Designing a minibinder for a DUF6673 domain-containing protein

Our target is a protein containing DUF6673, a domain of unknown function. The site is a largely helical surface with adjoining loops, mixing hydrophobic and charged side chains.

Here is the target: MNIFDKEFAFSSLNANDIERLEQAKAKLEKAEEAERQRAQQTPNMSYAEGIRGQCRIVEAFVDDVLGEGSAAALGLDGNDLGKALTVMTELTRAANQEKQKFDPSLLAPQLNREQRRKAKRRRHHG

And here is our 63-residue starting binder: MFKLTKKQKEIIDFGLKYLRKNGNKEDLERVISVLKSGNPIAFRLLLRYFEWLYRKEKRKKKK

The predicted pose of the binder on its target:
Amino acid sequence: MNIFDKEFAFSSLNANDIERLEQAKAKLEKAEEAERQRAQQTPNMSYAEGIRGQCRIVEAFVDDVLGEGSAAALGLDGNDLGKALTVMTELTRAANQEKQKFDPSLLAPQLNREQRRKAKRRRHHG
Amino acid sequence: MFKLTKKQKEIIDFGLKYLRKNGNKEDLERVISVLKSGNPIAFRLLLRYFEWLYRKEKRKKKK
């Protein structure tokens, strides 16, 4: 399995690897709920604390599937949620997980509203 | 096909607007790429973060 030009010992045709992946998914769901409850019980949680909490969950999942230290090897340091979620998409793609078909039109109003400014002429700046 | 509830769309719209205002362009591009990937696990995790952020921002606007 290759992620960001790094090689990991994972095969979608290996029963132990698939079982480990399924167990990691179940553990992830429990960690998500625990983090939701922790955040609810901590109303003064800073923006940084919220990000680190989510990163911790994702990075633990990466380690559970690929082995201890794998998240760090992929450049995850507990502080970058965008990168952690990107690794998550690459991990599940490389494990041959079925993609849920997502309809981009569901996001079009949000994206198009911000992009309309580019359609104006640049008479102001030329 | 996965369908979003009205609340989920509202939260995603909020999160994207928040990142455009308070984040950098790379963060926004990464988040949009995650949303377009069709990955249900990454989508759920991102939605949880945006939901938390939405609640935190609403609390800040109200006393």

Every structure is predicted, and every verdict on binding is computed from those structures, not measured. Each round makes substitutions in the reference, our best binder so far. Substituted residues belong to the binder, and the partners they touch belong to the target.

1. Let's talk about Asp27→Leu and Ile41→Ala. Asp27 sits near the target's like-charged Asp80, while Ile41, in helix 3, rests against Lys25 and Met88. The pair is predicted to hurt binding badly. The model cannot place the binder with confidence, so we have no contacts to interpret and cannot apportion blame.

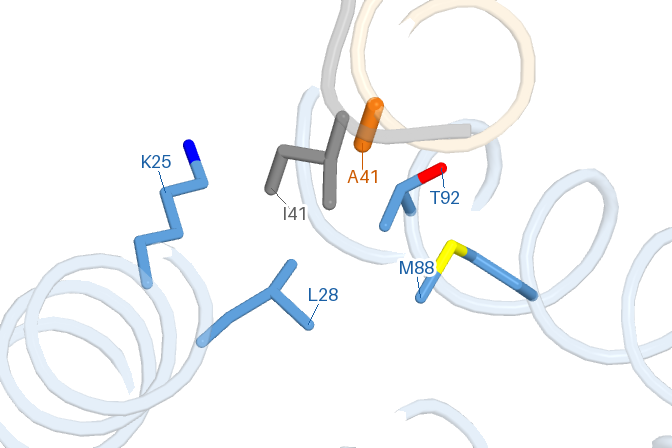
Ile41→Ala beside target Lys25, Leu28, Met88 and Thr92, with the old side chain gray, the new one orange and target residues blue. In every panel, a dashed line is a polar contact in that particular model; the text counts only contacts that most of the models share.

2. Next come Phe2→Ile and Glu57→Tyr. Phe2, in a loop, touches target Gln100 and Phe102; Glu57, in helix 3, hydrogen-bonds to Tyr47. Following these substitutions, the modelled complex is far less stable. Ile2 gains a backbone hydrogen bond to Lys101 but loses Phe102, and Tyr57 only grazes Tyr47. Losing the aromatic contact or the glutamate's hydrogen bond could be responsible.

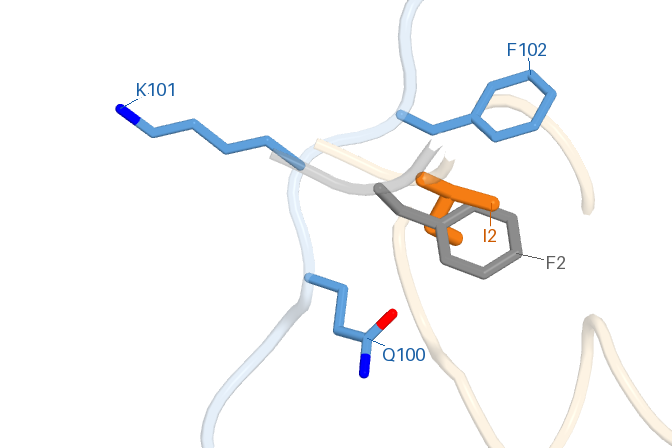
Phe2→Ile with target Gln100, Lys101 and Phe102.

3. Arg30, in helix 2, lies against target Gly82 and Lys83, and Leu45, in helix 3, against Glu32 and Leu85. Once Arg30→Ala and Leu45→Val are made, the predicted grip is about as tight as the reference's. Ala30 keeps only Gly82, while Val45 nestles among Leu28, Val58, Leu85 and Met88. That greasier setting may offset losses, including binder Arg44's salt bridge to target Glu32.

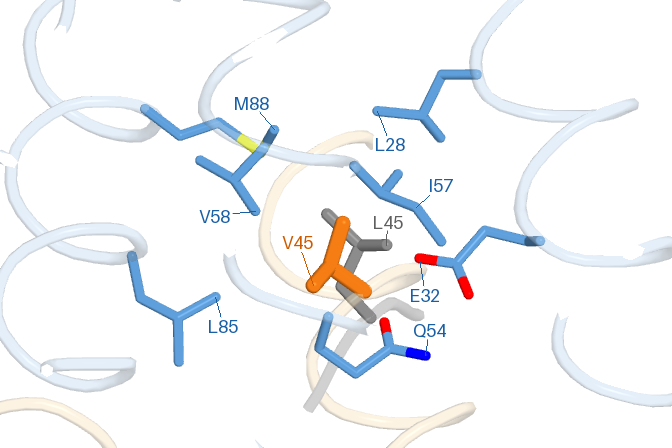
Leu45→Val with target Leu28, Glu32, Val58, Leu85 and Met88.

4. Now take Arg30→Gln and Leu53→Val. Arg30 touches target Gly82 and Lys83, and Leu53, in helix 3, touches Tyr47. With both installed, we expect an equivalent binder. Gln30 retains Gly82 and Val53 retains Tyr47, suggesting that neither longer side chain is essential.

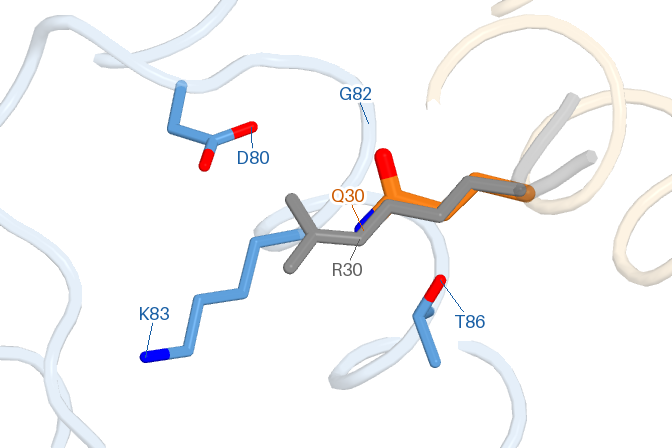
Arg30→Gln with target Asp80, Gly82, Lys83 and Thr86.

5. In helix 3, Ala42 touches target Met88, and Arg48 sits near the like-charged Arg36. Upon Ala42→Pro and Arg48→Ser, the complex is predicted to form about as readily. Pro42 adds Thr89, and Ser48 removes the charge conflict, but binder Gly38 loses its backbone hydrogen bond to target Gln100. Gains and losses may cancel, and we still have our starting reference.

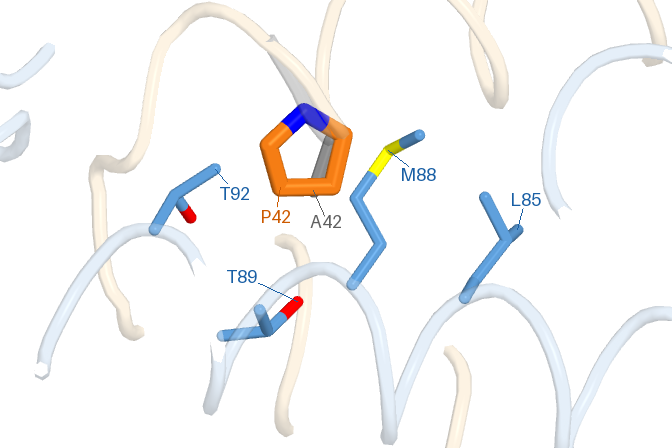
Ala42→Pro with target Leu85, Met88, Thr89 and Thr92.

6. Consider Tyr18→Phe, Arg20→His and Arg44→Phe. In helix 1, Tyr18 brushes target Tyr47 and Arg20 has no steady partner; in helix 3, Arg44 forms a salt bridge with Glu32. The computed effect on binding is unfavorable. Phe18 still brushes Tyr47, His20 reaches Lys118, and Phe44 lies against Leu28 and Glu32. A ring cannot pair with glutamate's charge, which may contribute, although round 3 lost that bridge without a net cost.

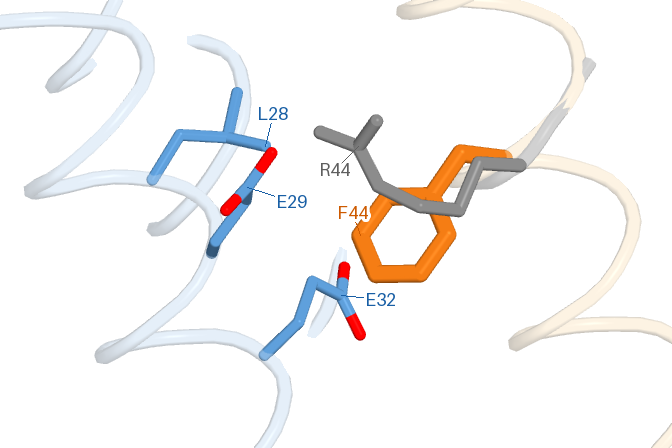
Arg44→Phe with target Leu28, Glu29 and Glu32.

7. Let's turn to Phe2→Lys, Lys56→Phe and Arg59→Asn. Phe2 touches target Gln100 and Phe102, while Lys56 and Arg59, late in helix 3, hydrogen-bond to the backbone of Met45 and Pro43, respectively. The trio is predicted to hurt binding. Lys2 and Asn59 find no steady partners, and Phe56 keeps only a contact with Tyr47. The target's loop carbonyls probably suit long hydrogen-bond donors, though the change at position 2 could also matter.

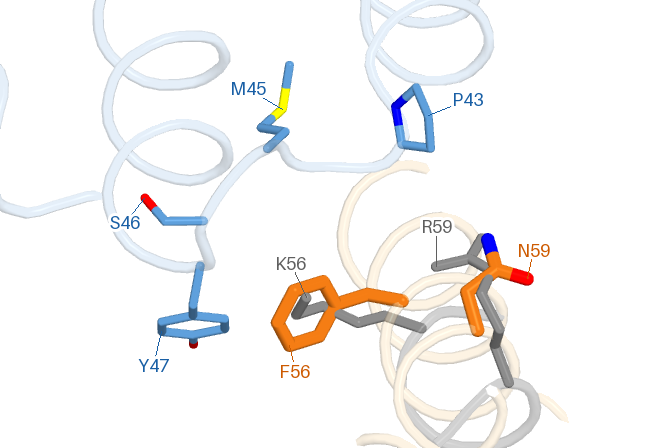
Lys56→Phe and Arg59→Asn with target Pro43, Met45, Ser46 and Tyr47.

8. Here we make Ser33→Leu, Leu45→Val and Arg48→Gly. Ser33, in helix 2, has no steady partner, Leu45 touches target Glu32 and Leu85, and Arg48 lies near Arg36. Following these substitutions, the modelled complex is more stable, and this becomes the reference. Leu33 makes no steady contact, Val45 fits among Leu28, Gln54, Val58, Leu85 and Met88, and Gly48 ends the charge conflict. Better packing and less repulsion may work together, since Val45 and a small residue at 48 each appeared earlier without a net gain.

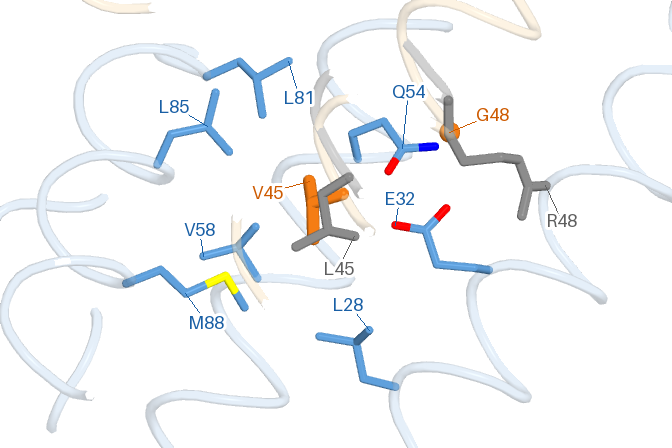
Leu45→Val and Arg48→Gly with target Leu28, Glu32, Gln54, Val58, Leu85 and Met88.

9. Arg30 now hydrogen-bonds to target Thr86 and the Gly82 backbone, and Ala42 touches Met88. Once Arg30→Ala and Ala42→Pro are made, the predicted grip is tighter than the reference's, so both are carried forward. Ala30 keeps Gly82 without the hydrogen bonds, Pro42 spans Met88, Thr89 and Thr92, and binder Leu33 reaches Thr89. Proline is tolerated in a helix's first turn, and its ring may fill space here. Both substitutions appeared in neutral rounds, so context seems to matter.

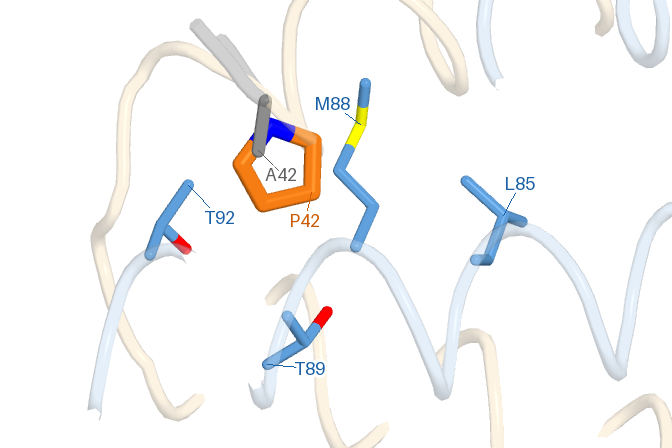
Ala42→Pro with target Leu85, Met88, Thr89 and Thr92.

10. Now take Glu26→Lys, Asn39→Glu and Ile41→Ala. Glu26, in helix 2, has no steady partner; Asn39, in a loop, hydrogen-bonds to target Thr92; Ile41 touches Lys25, Phe61, Met88 and Thr92. With these installed, we expect an equivalent binder, and the reference stays. The pose shifts, Lys26 remains unpartnered, and Ala41 keeps only Phe61. Glu39 hydrogen-bonds to Thr92 and Asn96 and touches Arg93, perhaps compensating. So alanine at 41, also present in round 1, can be tolerated.

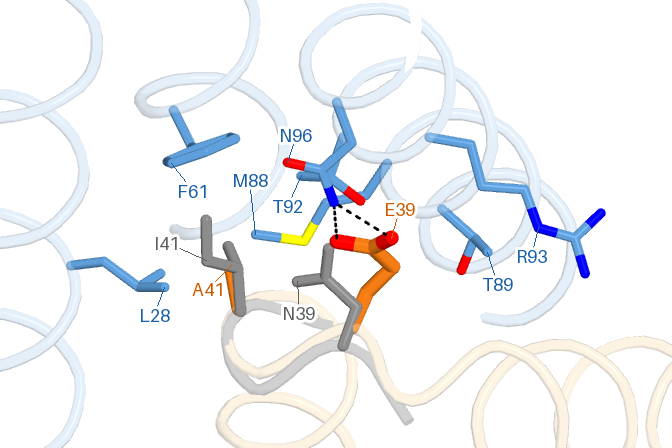
Ile41→Ala and Asn39→Glu with target Phe61, Met88, Thr92, Arg93 and Asn96.

11. Ile41 and Pro42 both lie on target Met88 and Thr92, while Gly48 skims Glu32 and Gln54. Upon Ile41→Leu, Pro42→Ala and Gly48→Arg, the complex is predicted to form less readily. In a shifted pose, Leu41 keeps only Lys25 and Phe61, and Ala42 only Met88. Arg48 leans on Glu32, which loses its salt bridge to binder Arg44. Thinner packing and that disrupted pairing are both plausible causes.

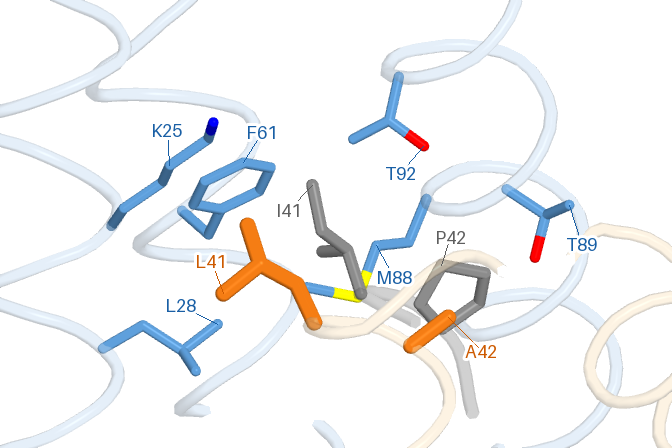
Ile41→Leu and Pro42→Ala with target Lys25, Phe61, Met88, Thr89 and Thr92.

12. Consider Ala30→Phe and Leu35→Arg, both in helix 2. Ala30 touches target Gly82, and Leu35 has no steady partner. The computed effect is strongly unfavorable. Phe30 moves onto Leu85 and Thr86, Arg35 finds no partner, and the pose shifts, with binder Leu33 and Val34 losing their contacts. A rigid ring may wedge in where alanine and flexible side chains fit, or Arg35 may unsettle the binder's fold.

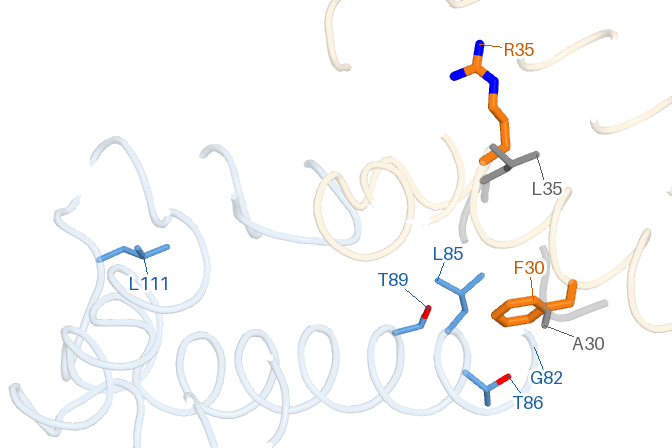
Ala30→Phe and Leu35→Arg with target Gly82, Leu85, Thr86 and Thr89.

13. Let's talk about Tyr18→Lys, Ile41→Thr and Trp52→Phe. Tyr18 brushes target Tyr47, Ile41 touches Lys25, Phe61, Met88 and Thr92, and Trp52, in helix 3, covers Met45, Ser46, Tyr47 and Gly50. The set is predicted to hurt binding. Lys18 has no steady partner, Thr41 trades Thr92 for Leu28, and Phe52 loses Ser46. A hydroxyl in greasy surroundings, or the smaller ring, could explain the cost.

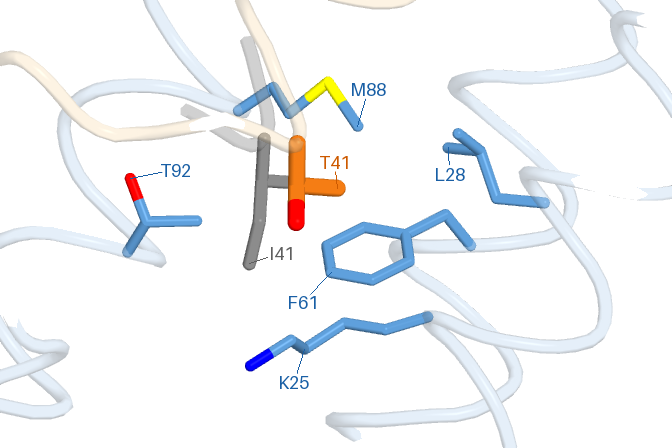
Ile41→Thr with target Lys25, Leu28, Phe61, Met88 and Thr92.

14. Next come Phe2→Asn, Arg44→Asn and Val45→Asp. Phe2 now has no steady partner, Arg44 forms salt bridges with target Glu29 and Glu32, and Val45 sits among Val58, Leu85 and Met88. Following these substitutions, the modelled complex is less stable. Asn2 touches Lys101, Asn44 loses both bridges, and Asp45 puts a negative charge in a hydrophobic pocket beside Glu32. The latter two changes probably both clash with what this acidic rim prefers.

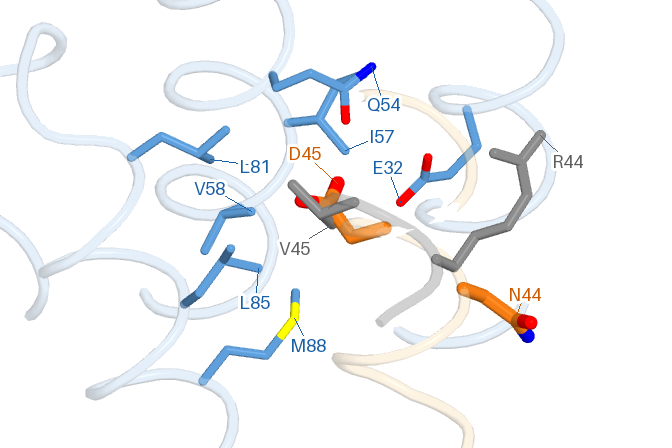
Val45→Asp and Arg44→Asn with target Glu32, Val58, Leu85 and Met88.

15. Val34, in helix 2, touches target Leu85, Leu35 has no steady partner, and Trp52 covers Met45, Ser46, Tyr47 and Gly50. Once Val34→Ala, Leu35→Met and Trp52→Tyr are made, the predicted grip is looser than the reference's. Ala34 loses Leu85, Met35 stays unpartnered, and Tyr52 hydrogen-bonds to the backbone of Met45, Ser46 and Tyr47. Those bonds apparently cannot repay the lost packing and binder Asn39's lost hydrogen bond to target Thr92.

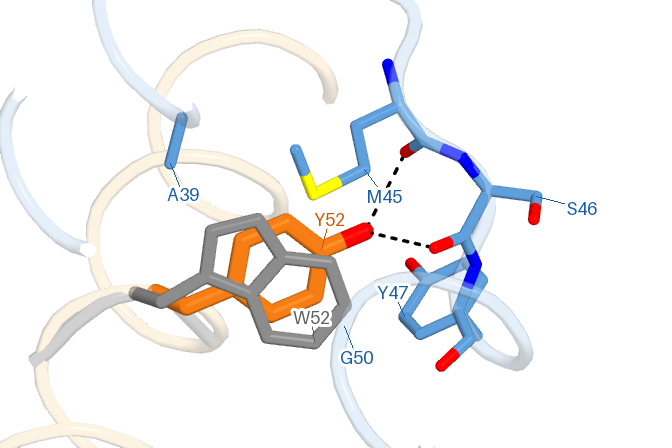
Trp52→Tyr with target Met45, Ser46, Tyr47 and Gly50.

16. Now take Val45→Met and Glu57→Arg. Val45 sits among target Val58, Leu85 and Met88, and Glu57 hydrogen-bonds to Tyr47. With both installed, we expect a far inferior binder. The pose shifts, Met45 loses Leu85 while reaching Glu32 and Ile57, and Arg57 has no steady partner. Methionine may be too long for the pocket, and, as in round 2, a large predicted drop accompanies the loss of Glu57.

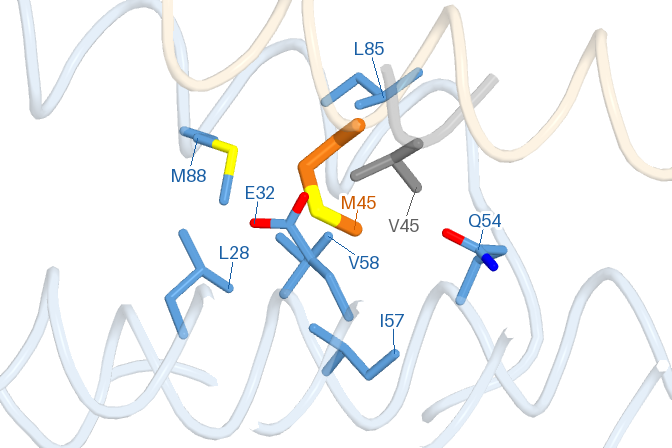
Val45→Met with target Glu32, Ile57, Val58, Leu85 and Met88.

The best design is therefore the one from round 9, carrying Arg30→Ala, Ser33→Leu, Ala42→Pro, Leu45→Val and Arg48→Gly. It is predicted to bind far better than the start, with a confidently modelled interface.

Here is its sequence: MFKLTKKQKEIIDFGLKYLRKNGNKEDLEAVILVLKSGNPIPFRVLLGYFEWLYRKEKRKKKK

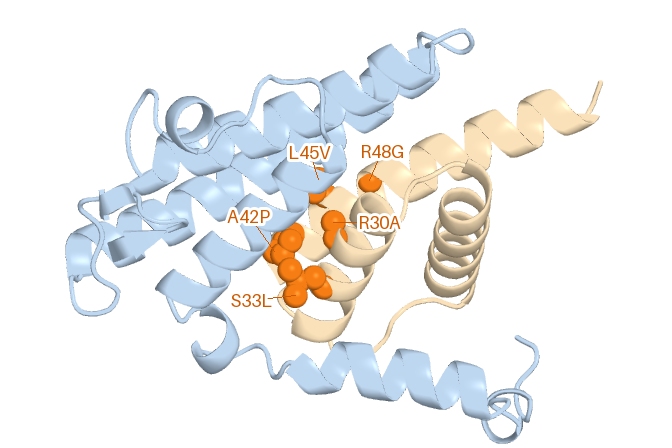
The whole final complex, with the target pale blue, the binder pale orange and side chains that differ from the start as orange spheres.

So what does this target want? Substitutions always came in groups, so individual preferences remain inferences. The predictions favor a binder whose helix 3 carries most of the interface, with compact hydrophobic side chains at its start: Ile41 against target Phe61 and Met88, Pro42 against Met88, Thr89 and Thr92, and Val45 among Val58, Leu85 and Met88. Alongside, they favor Arg44 pairing with target Glu29 and Glu32, and a small, uncharged residue at 48.

Farther along, they favor the broad ring of Trp52 over target Met45 through Gly50, long donors at 56 and 59 facing the target's loop, and Glu57 hydrogen-bonding to target Tyr47. In helix 2, they favor a small residue at 30 and hydrophobic ones at 33 and 34. They argue against a bulky ring at 30, a negative or long side chain at 45, arginine at 48, and giving up Arg44, Trp52 or Glu57.